Interviewer: The target is a ubiquitin-like protein from Pseudomonas: MTNINSDSGKINIRVMDQLRSTMQFEIKKTTILKKLMSAYCERSGAAIESLEFRLDGQPINKMDTPELLDMEDGDVIEVYQKNTLYS

The starting nanobody, numbered straight along its chain, is: QVQLQESGGGLVQAGGSLRLSCAASGNPLSNYIVGWYRQAPGKEREFVAGIRGTRTSYADSVKGRFTISRDNAKNTVYLQMNSLKPEDTAVYYCAAYLPGTTTDYWGQGTQVTVSS

The predicted pose of the binder on its target:
């Protein structure tokens, strides 16, 4: 079933780190996800180049949007420290 | 691996129309997410429209005026731009990427200038 309430056009996305700490964002479904990644980094103090963001285990392209990724309200983006993937 | 080439830009009066083309070689675009982005002087690159399979997406500023479509036989994605405004003046880029990857491929851009 397709939801066409386009004026709200926003969804809530949680960004969860490897310690299962979460940060919540409300963004338009047409927002380039680089903006969400940047906002996360500003709040967490991390350098964006040190992080990798994934949806359902798959890396997210920074030019993607929630709508093109077929994300739904309440979806969780996982964030990883690149240097901890090899420690 | 895909190479992209935009065409169809130019100078048009406000209220006019243009059709941009993003032609691909190397691989079929049918498996790619394809998006149009634009960048005006002194501004950040912003999303305009995108297509994934049959799903389309539009920025609020262009909804009802712009239409993205795909012609798989020509391996080309189009952006039909109607009711153009001076605010639409920008370099328009197409980009393509596969779902679940971070590699993206870009065209060189095509200038659209809308005069009042």
């Amino acid at each position: 079933m397709t939801n066409i309430n386009s004026d709200s056009g926003k969804i809530n996305i949680r960004v969860m780190d490897q310690l299962r700490s979460t940060m919540q964002f409300e963004i338009k479904k047409t927002t380039i996800l680089k903006k969400l990644m940047s906002a996360y980094c500003e709040r967490s103090g991390a350098a964006i180049e040190s992080l990798e963001f994934r949806l359902d285990g798959q890396p997210i392209n920074k030019m993607d949007t929630p709508e093109l990724l077929d994300m739904e309200d309440g979806d969780v983006i996982e964030v990883y420290q690149k240097n901890t993937l090899y420690s | 691996q895909v190479q992209l080439q935009e065409s169809g830009g130019g100078l048009v009066q406000a209220g006019g129309s243009l059709r941009l083309s993003c032609a691909a070689s190397g691989n079929p675009l049918s498996n790619y997410i394809v998006g149009w982005y634009r960048q005006a002087p002194g501004k950040e690159r912003e999303f305009v429209a995108g297509i994934r399979g049959t799903r389309t997406s539009y920025a609020d500023s262009v909804k009802g005026r712009f239409t993205i479509s795909r012609d798989n036989a020509k391996n080309t994605v189009y952006l039909q731009m109607n009711s153009l405004k001076p605010e639409d003046t920008a370099v328009y880029y197409c980009a393509a990427y596969l779902p679940g990857t971070t590699t993206d491929y870009w065209g060189q851009g095509t200038q659209v200038t809308v005069s009042s």

Designer: All structures and outcomes here are computed rather than measured, with each swap's effect inferred from how a model rates the predicted interface.

Interviewer: The first mutant makes R55->Y, S57->V and A59->R in the nanobody's CDR2. R55 pairs with the target's D70 and bonds to its E67 backbone, S57 hydrogen-bonds to E67 and touches L68, and A59 grazes T30. What happens?

Designer: The set is predicted to be harmless, with no real gain. V57 still rests against the target's E67 and L68, but Y55 and R59 make little contact. The salt bridge to D70 goes, as does one from the binder's D60 to the target's K28, so neither seems essential here. The starting design remains the template, the best so far, on which each mutant is built.

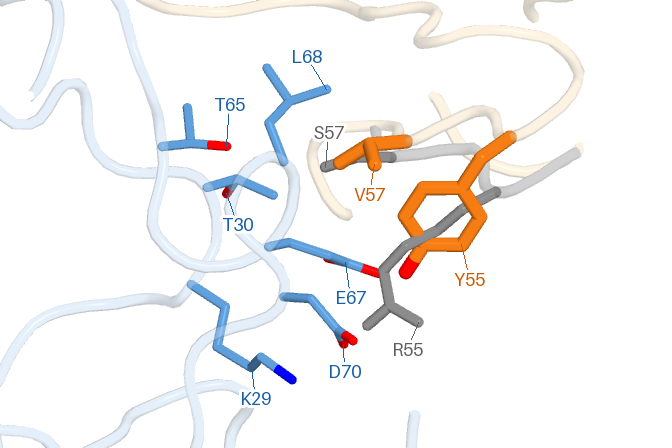
S57->V and R55->Y near the target's E67, L68 and D70, with old side chains gray, new ones orange and target residues blue. In every panel, a dashed line is a polar contact in that particular model; some don't hold up in repeat predictions, and the text doesn't count them.

Interviewer: What about R52->T, T56->S and S57->A, also in CDR2? R52 lies against the target's L68 and bonds to its backbone, while T56 brushes E67 and S57 bonds to it.

Designer: They are predicted to destabilize the complex, and the model cannot place the binder reliably. Shorter side chains may leave L68 less covered, though no single swap can be blamed.

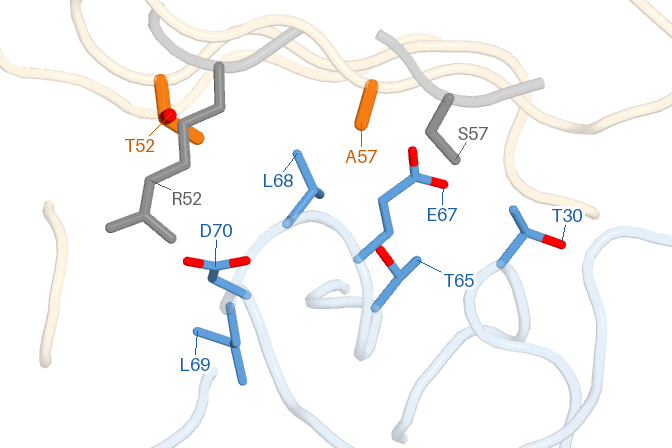
S57->A and R52->T beside the target's T65, E67 and L68.

Interviewer: And P28->I alone? That CDR1 proline has no lasting contact with the target.

Designer: It is predicted to be very harmful, leaving the binding position uncertain. Contacts don't explain this, though isoleucine might alter the loop's shape.

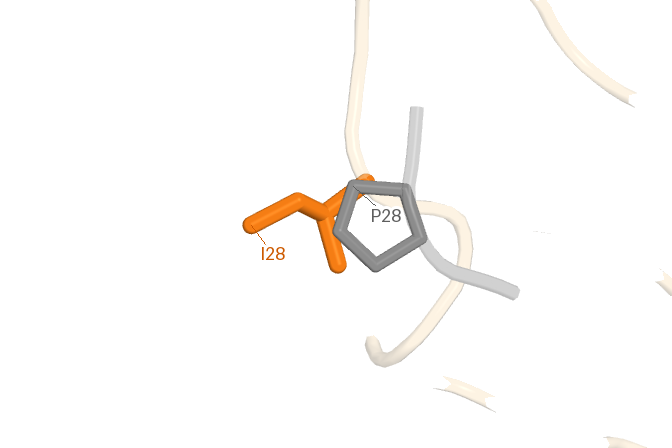
P28->I, with no target residue near enough to draw.

Interviewer: Next come R55->K, S57->D and T101->S. The first two residues engage the target's D70 and E67, and T101, in CDR3, skims P59 to N61.

Designer: The prediction is harmful, with no dependable arrangement of the pair. One suspect is the aspartate, which puts negative charge beside the target's acidic E67.

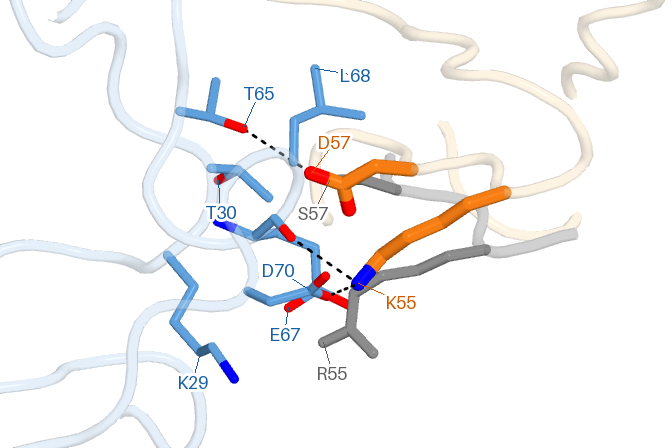
S57->D and R55->K near the target's E67, L68 and D70.

Interviewer: How does G100->V fare? This CDR3 glycine lightly touches the target's Q58 and P59.

Designer: Valine is predicted to destabilize the complex, and the docking becomes doubtful. Glycine allows backbone turns that a branched residue resists, and this loop may need one.

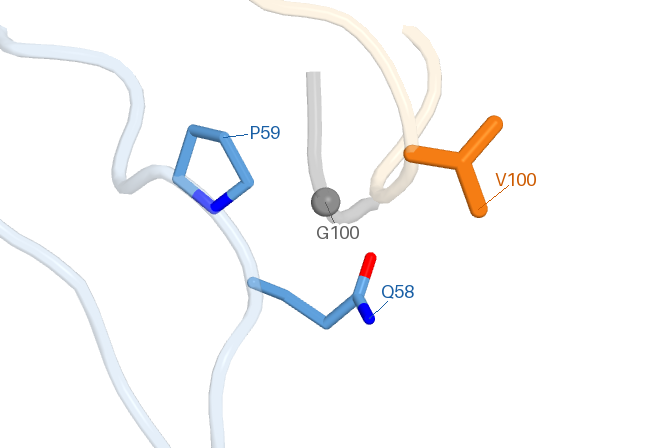
G100->V overlaid on the template's pose, near the target's Q58 and P59.

Interviewer: Also in CDR3, Y97 lies against the target's N61 and hydrogen-bonds to D64. What does Y97->E do?

Designer: It is predicted to stabilize the complex greatly, and this mutant becomes the template. E97 runs along the target's N61, K62 and M63, forming a salt bridge with K62 and a hydrogen bond to the M63 backbone. A carboxylate probably wins because it can satisfy both a lysine and a backbone amide. The binder's I33 now meets N61 and M63, and its R52 trades the L68 backbone bond for contact with D64, although its W106 leaves M63.

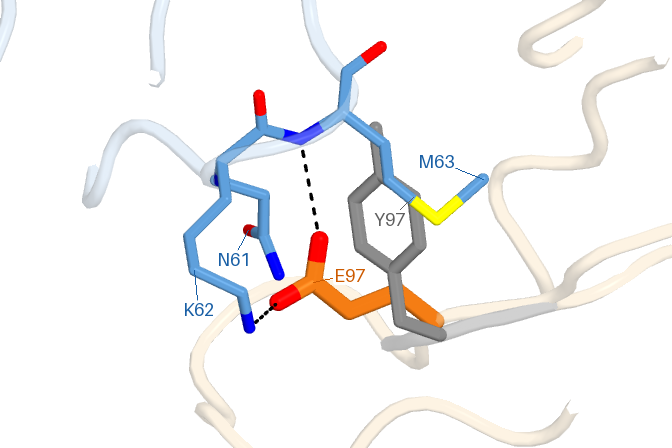
Y97->E in an overlay of the two binders, with the target's N61, K62 and M63.

Interviewer: Back in CDR2, take I51->R, T56->W and Y58->F. The old residues only graze the target, around L68, E67 and T30.

Designer: Together they are predicted to be very harmful, and no trustworthy complex emerges. Position 51 usually points into a nanobody's core, so a charge there could disturb the loop's support.

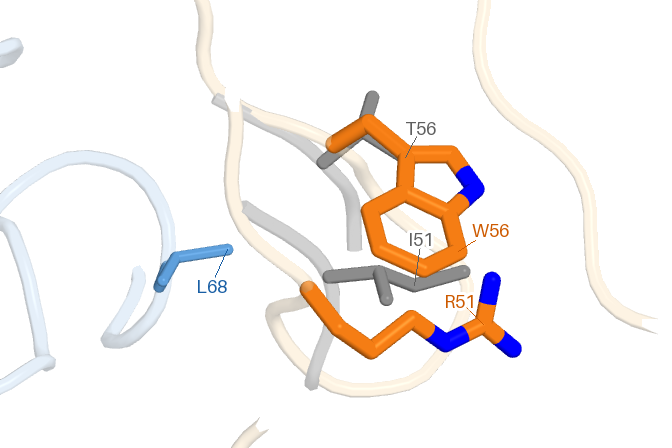
I51->R and T56->W overlaid on the template's pose, near the target's L68.

Interviewer: What of R52->S, P99->R and T102->I? R52 now pairs with the target's D64 and touches L68. In CDR3, P99 brushes N61, and T102's backbone bonds to K62.

Designer: Strong destabilization is predicted, without a reliable pose. Serine has neither arginine's charge for D64 nor its long stem for L68, but the CDR3 swaps may also contribute.

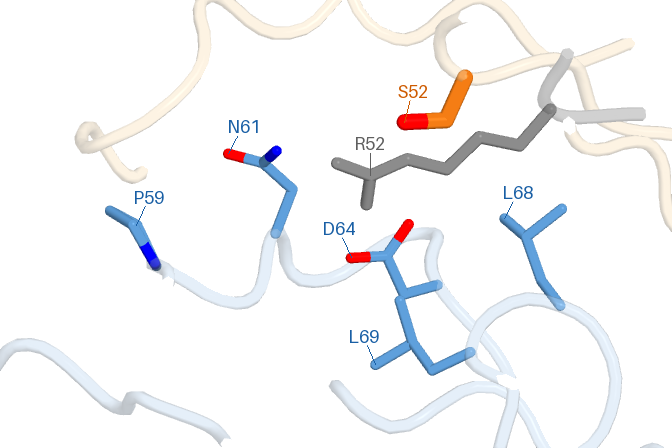
R52->S near the target's N61, D64, L68 and L69.

Interviewer: Then there are T54->D, R55->K and D104->E. T54 makes no consistent contact, R55 touches the target's L68 and pairs with D70, and D104, in CDR3, rests against K62.

Designer: These are predicted to be helpful, and all three enter the template. E104 forms salt bridges with the target's K34 and K62, K55 keeps the arginine's contacts, and D54 stays clear. Glutamate's extra methylene plausibly brings the charge within reach of both lysines, though its share of the gain isn't isolated.

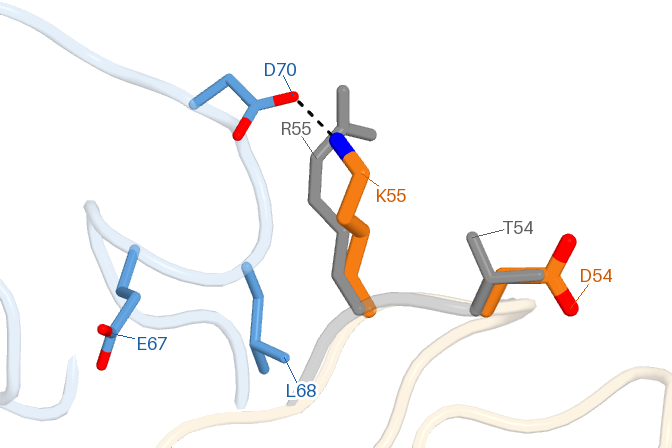
R55->K and T54->D near the target's E67, L68 and D70.

Interviewer: Suppose we make S57->E, Y58->K and E104->I. S57 hydrogen-bonds to the target's T65 and E67, Y58 skims T30 and E67, and E104 holds those lysines.

Designer: That is predicted to be very harmful, and the binder's placement is unresolved. Isoleucine cannot form salt bridges, and glutamate at 57 would face the like charge of the target's E67. Either could matter.

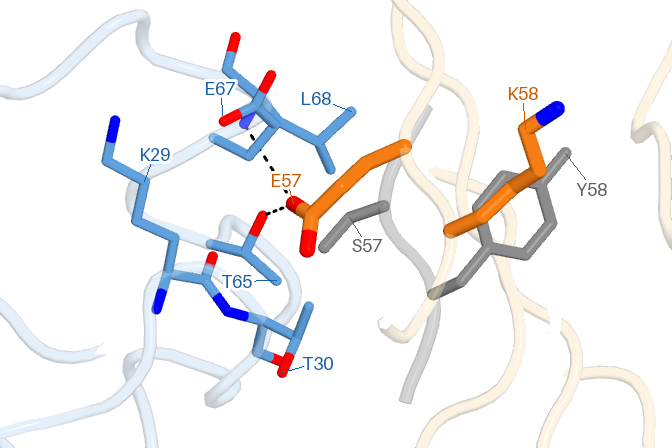
S57->E and Y58->K near the target's T30, T65 and E67.

Interviewer: How about P28->T, I33->V and P99->Y? P28 is away from the target, I33 in CDR1 contacts its N61 and M63, and P99 grazes N61.

Designer: The trio is predicted to stabilize the complex and is carried into the template. V33 keeps the target's N61 and M63 and adds D64, so the smaller side chain may allow a closer fit. T28 remains out of contact and Y99 only brushes N61, so any effect of theirs is probably indirect. Proline at 28 is apparently not required.

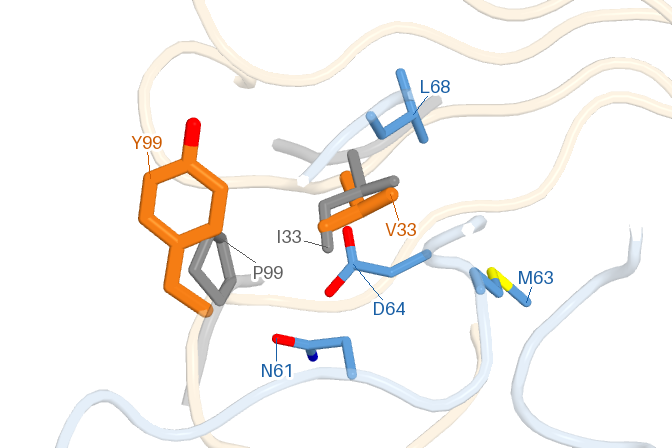
I33->V and P99->Y near the target's N61, M63 and D64.

Interviewer: What happens with E97->Y in this template? E97 bonds to the target's N61, the K62 and M63 backbone, and K62's charged tip.

Designer: Restoring tyrosine is predicted to destabilize the complex severely. The binder shifts, Y97 hydrogen-bonds to the target's D64, and V33 loses its hold on N61, M63 and D64. New contacts from the binder's Y37, F47 and R52 don't compensate. Glutamate is favored in both directions, which suggests it sets how the whole binder sits.

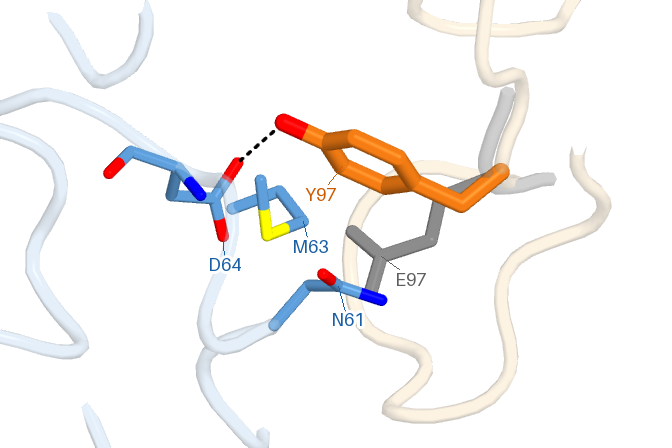
E97->Y in an overlay of the two binders, with the target's N61, M63 and D64.

Interviewer: Consider V33->N, R52->Y and T102->I. V33 touches the target's N61, M63 and D64, R52 pairs with D64 alongside L68 and L69, and T102's backbone bonds to K62.

Designer: The model predicts great harm and gives no convincing pose. Asparagine is a polar partner for the target's M63, and tyrosine brings no charge to D64. T102->I again accompanies the loss of R52, so their effects remain entangled.

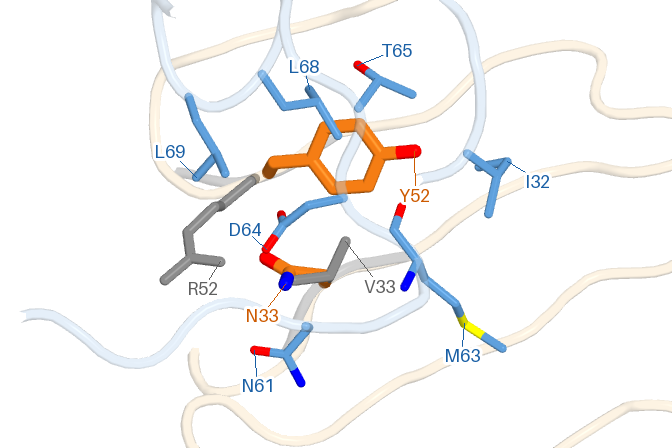
R52->Y and V33->N overlaid on the template's pose, near the target's M63, D64 and L68.

Interviewer: And S57->K by itself? The serine bonds to the target's T65 and E67 and nestles against L68.

Designer: Lysine is predicted to be very harmful, leaving the docking unclear despite its opposite charge to E67. Space may matter more than charge here, since valine was tolerated in the first mutant.

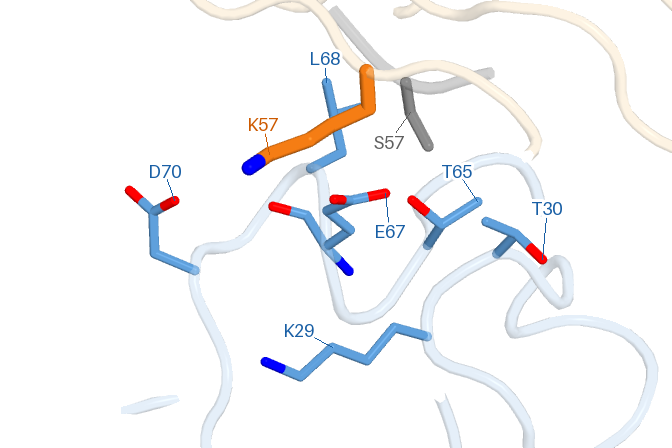
S57->K near the target's T65, E67, L68 and D70.

Interviewer: At the base of CDR3, A95 touches the target's M63. What does A95->F bring?

Designer: A large destabilization is predicted. F95 still contacts M63, and the binder's Y37 joins it. However, V33 loses the target's D64, E97 sits less closely against K62, and E104 leaves M63. The ring seems to prop the surfaces apart.

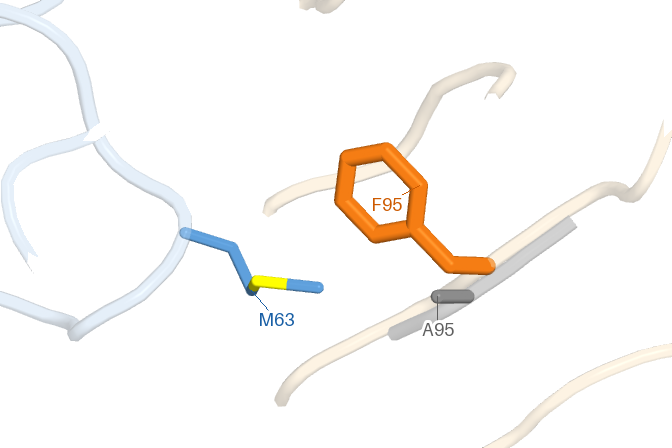
A95->F beside the target's M63.

Interviewer: Take I51->V, A96->D and E104->D. I51 and A96 lightly touch the target's L68 and M63, respectively, while E104 bridges K34 and K62.

Designer: This mutant is predicted to be very harmful, with no credible binding position. The shorter aspartate at 104 may miss the lysines, but the earlier templates carried it, so the new charge at 96 is also suspect.

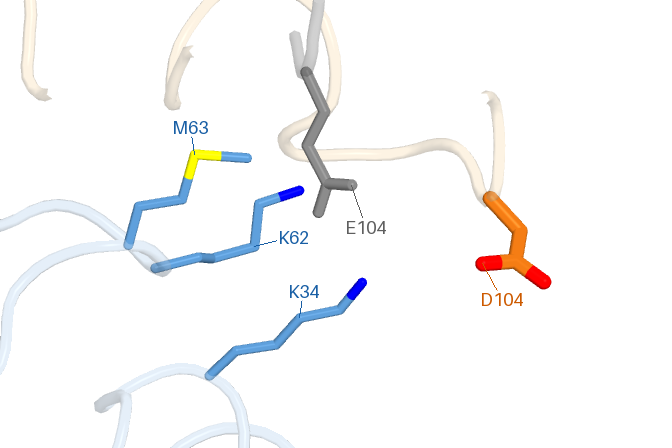
E104->D overlaid on the template's pose, with the target's K34, K62 and M63.

Interviewer: Within CDR3, what about G100->R, T102->N and E104->F? The backbones of G100 and T102 bond to the target's N61 and K62, and E104 pairs with K34 and K62.

Designer: They are predicted to destabilize the complex heavily. R100 finds a salt bridge with the target's E52 but also nears its positive R54. N102 makes only glancing contact, and F104 touches K62 and M63 without charge pairing. The binder's E97 also loses its salt bridge, and T101 its backbone bond to N61. One new ion pair apparently cannot replace that network.

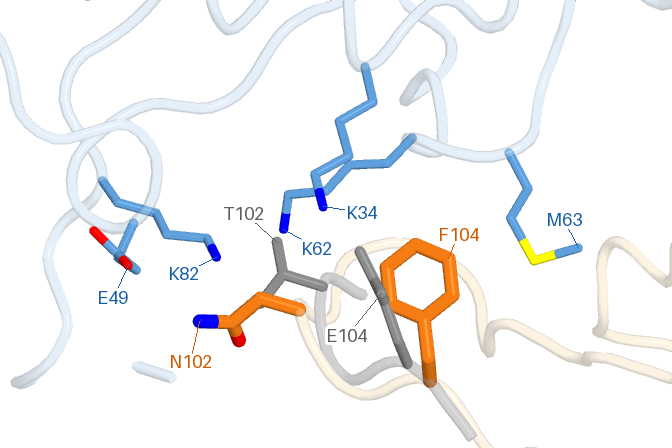
E104->F and T102->N near the target's K34, K62, M63 and K82.

Interviewer: And A95->I, T102->V and E104->Q? The old residues meet the target at M63, K62 and the K34 and K62 pair, respectively.

Designer: Here the predicted harm is large. I95 keeps the target's M63, but V102 loses the backbone bond and Q104 only grazes M63. E97's salt bridge and W106's contact with M63 also go, despite a new pairing of the binder's K63 with the target's E67. Glutamine has glutamate's length without its charge, hinting that charge matters, though crowding at 95 could contribute.

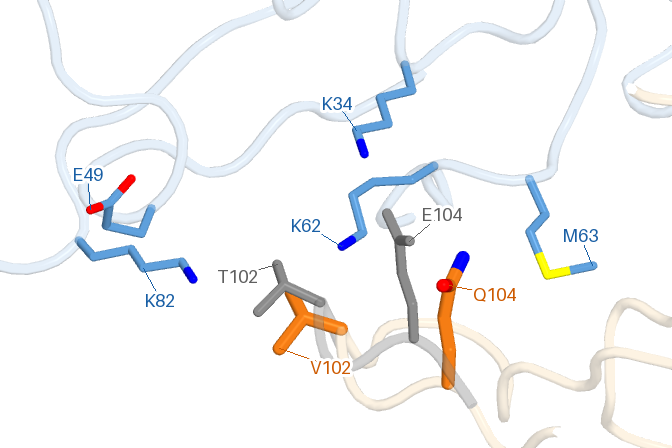
E104->Q and T102->V near the target's K34, K62, M63 and K82.

Interviewer: What follows from R52->K, A95->R and E104->D? R52 pairs with the target's D64, A95 touches M63, and E104 reaches K34 and K62.

Designer: The combination is predicted to be very harmful, and the pose is uncertain. Two swaps preserve charge but shorten reach, while arginine at 95 puts bulk and charge beside the target's hydrophobic M63, perhaps the greater problem.

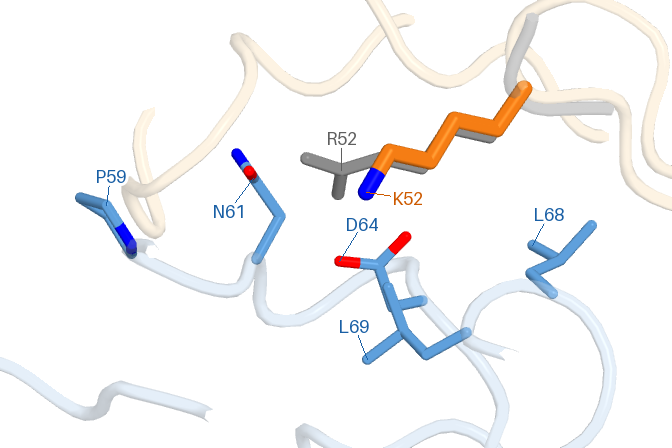
R52->K overlaid on the template's pose, near the target's D64, L68 and L69.

Interviewer: Which design comes out best overall?

Designer: The template carrying P28->T, I33->V, T54->D, R55->K, Y97->E, P99->Y and D104->E. Its interface is modelled confidently, and it is predicted to form a far more stable complex than the starting design: QVQLQESGGGLVQAGGSLRLSCAASGNTLSNYVVGWYRQAPGKEREFVAGIRGDKTSYADSVKGRFTISRDNAKNTVYLQMNSLKPEDTAVYYCAAELYGTTTEYWGQGTQVTVSS

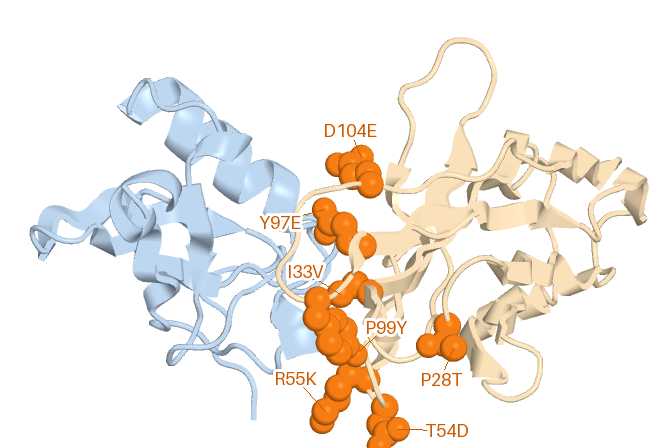
The whole final complex, with the target pale blue, the binder pale orange and side chains that differ from the start as orange spheres.

Interviewer: So what does this target want from a binder?

Designer: The predictions favor an acidic CDR3 gripping the target's N61 to M63 stretch. Glutamate at binder position 97 has the clearest support, pairing with K62 and bonding to the backbone. Glutamate at 104 reaches K34 and K62, while the backbone of binder residues 98 and 100 to 102 bonds to N61 and K62.

Around the target's M63, they favor small nonpolar side chains, alanine at 95 and valine at 33, with the framework's W106 alongside. The binder's Y37 and F47 cover the target's I32. In CDR2, the favored design has arginine at 52 for D64 and L68, serine at 57 for T65 and E67, and lysine at 55 for D70, although that charge looked dispensable in the starting design.

The single swaps argue against bulk at 95, lysine at 57, tyrosine at 97, valine at 100 and isoleucine at 28. Replacing R52 or E104, or placing an acid at 57, also looks unfavorable, but that evidence comes only from combined swaps.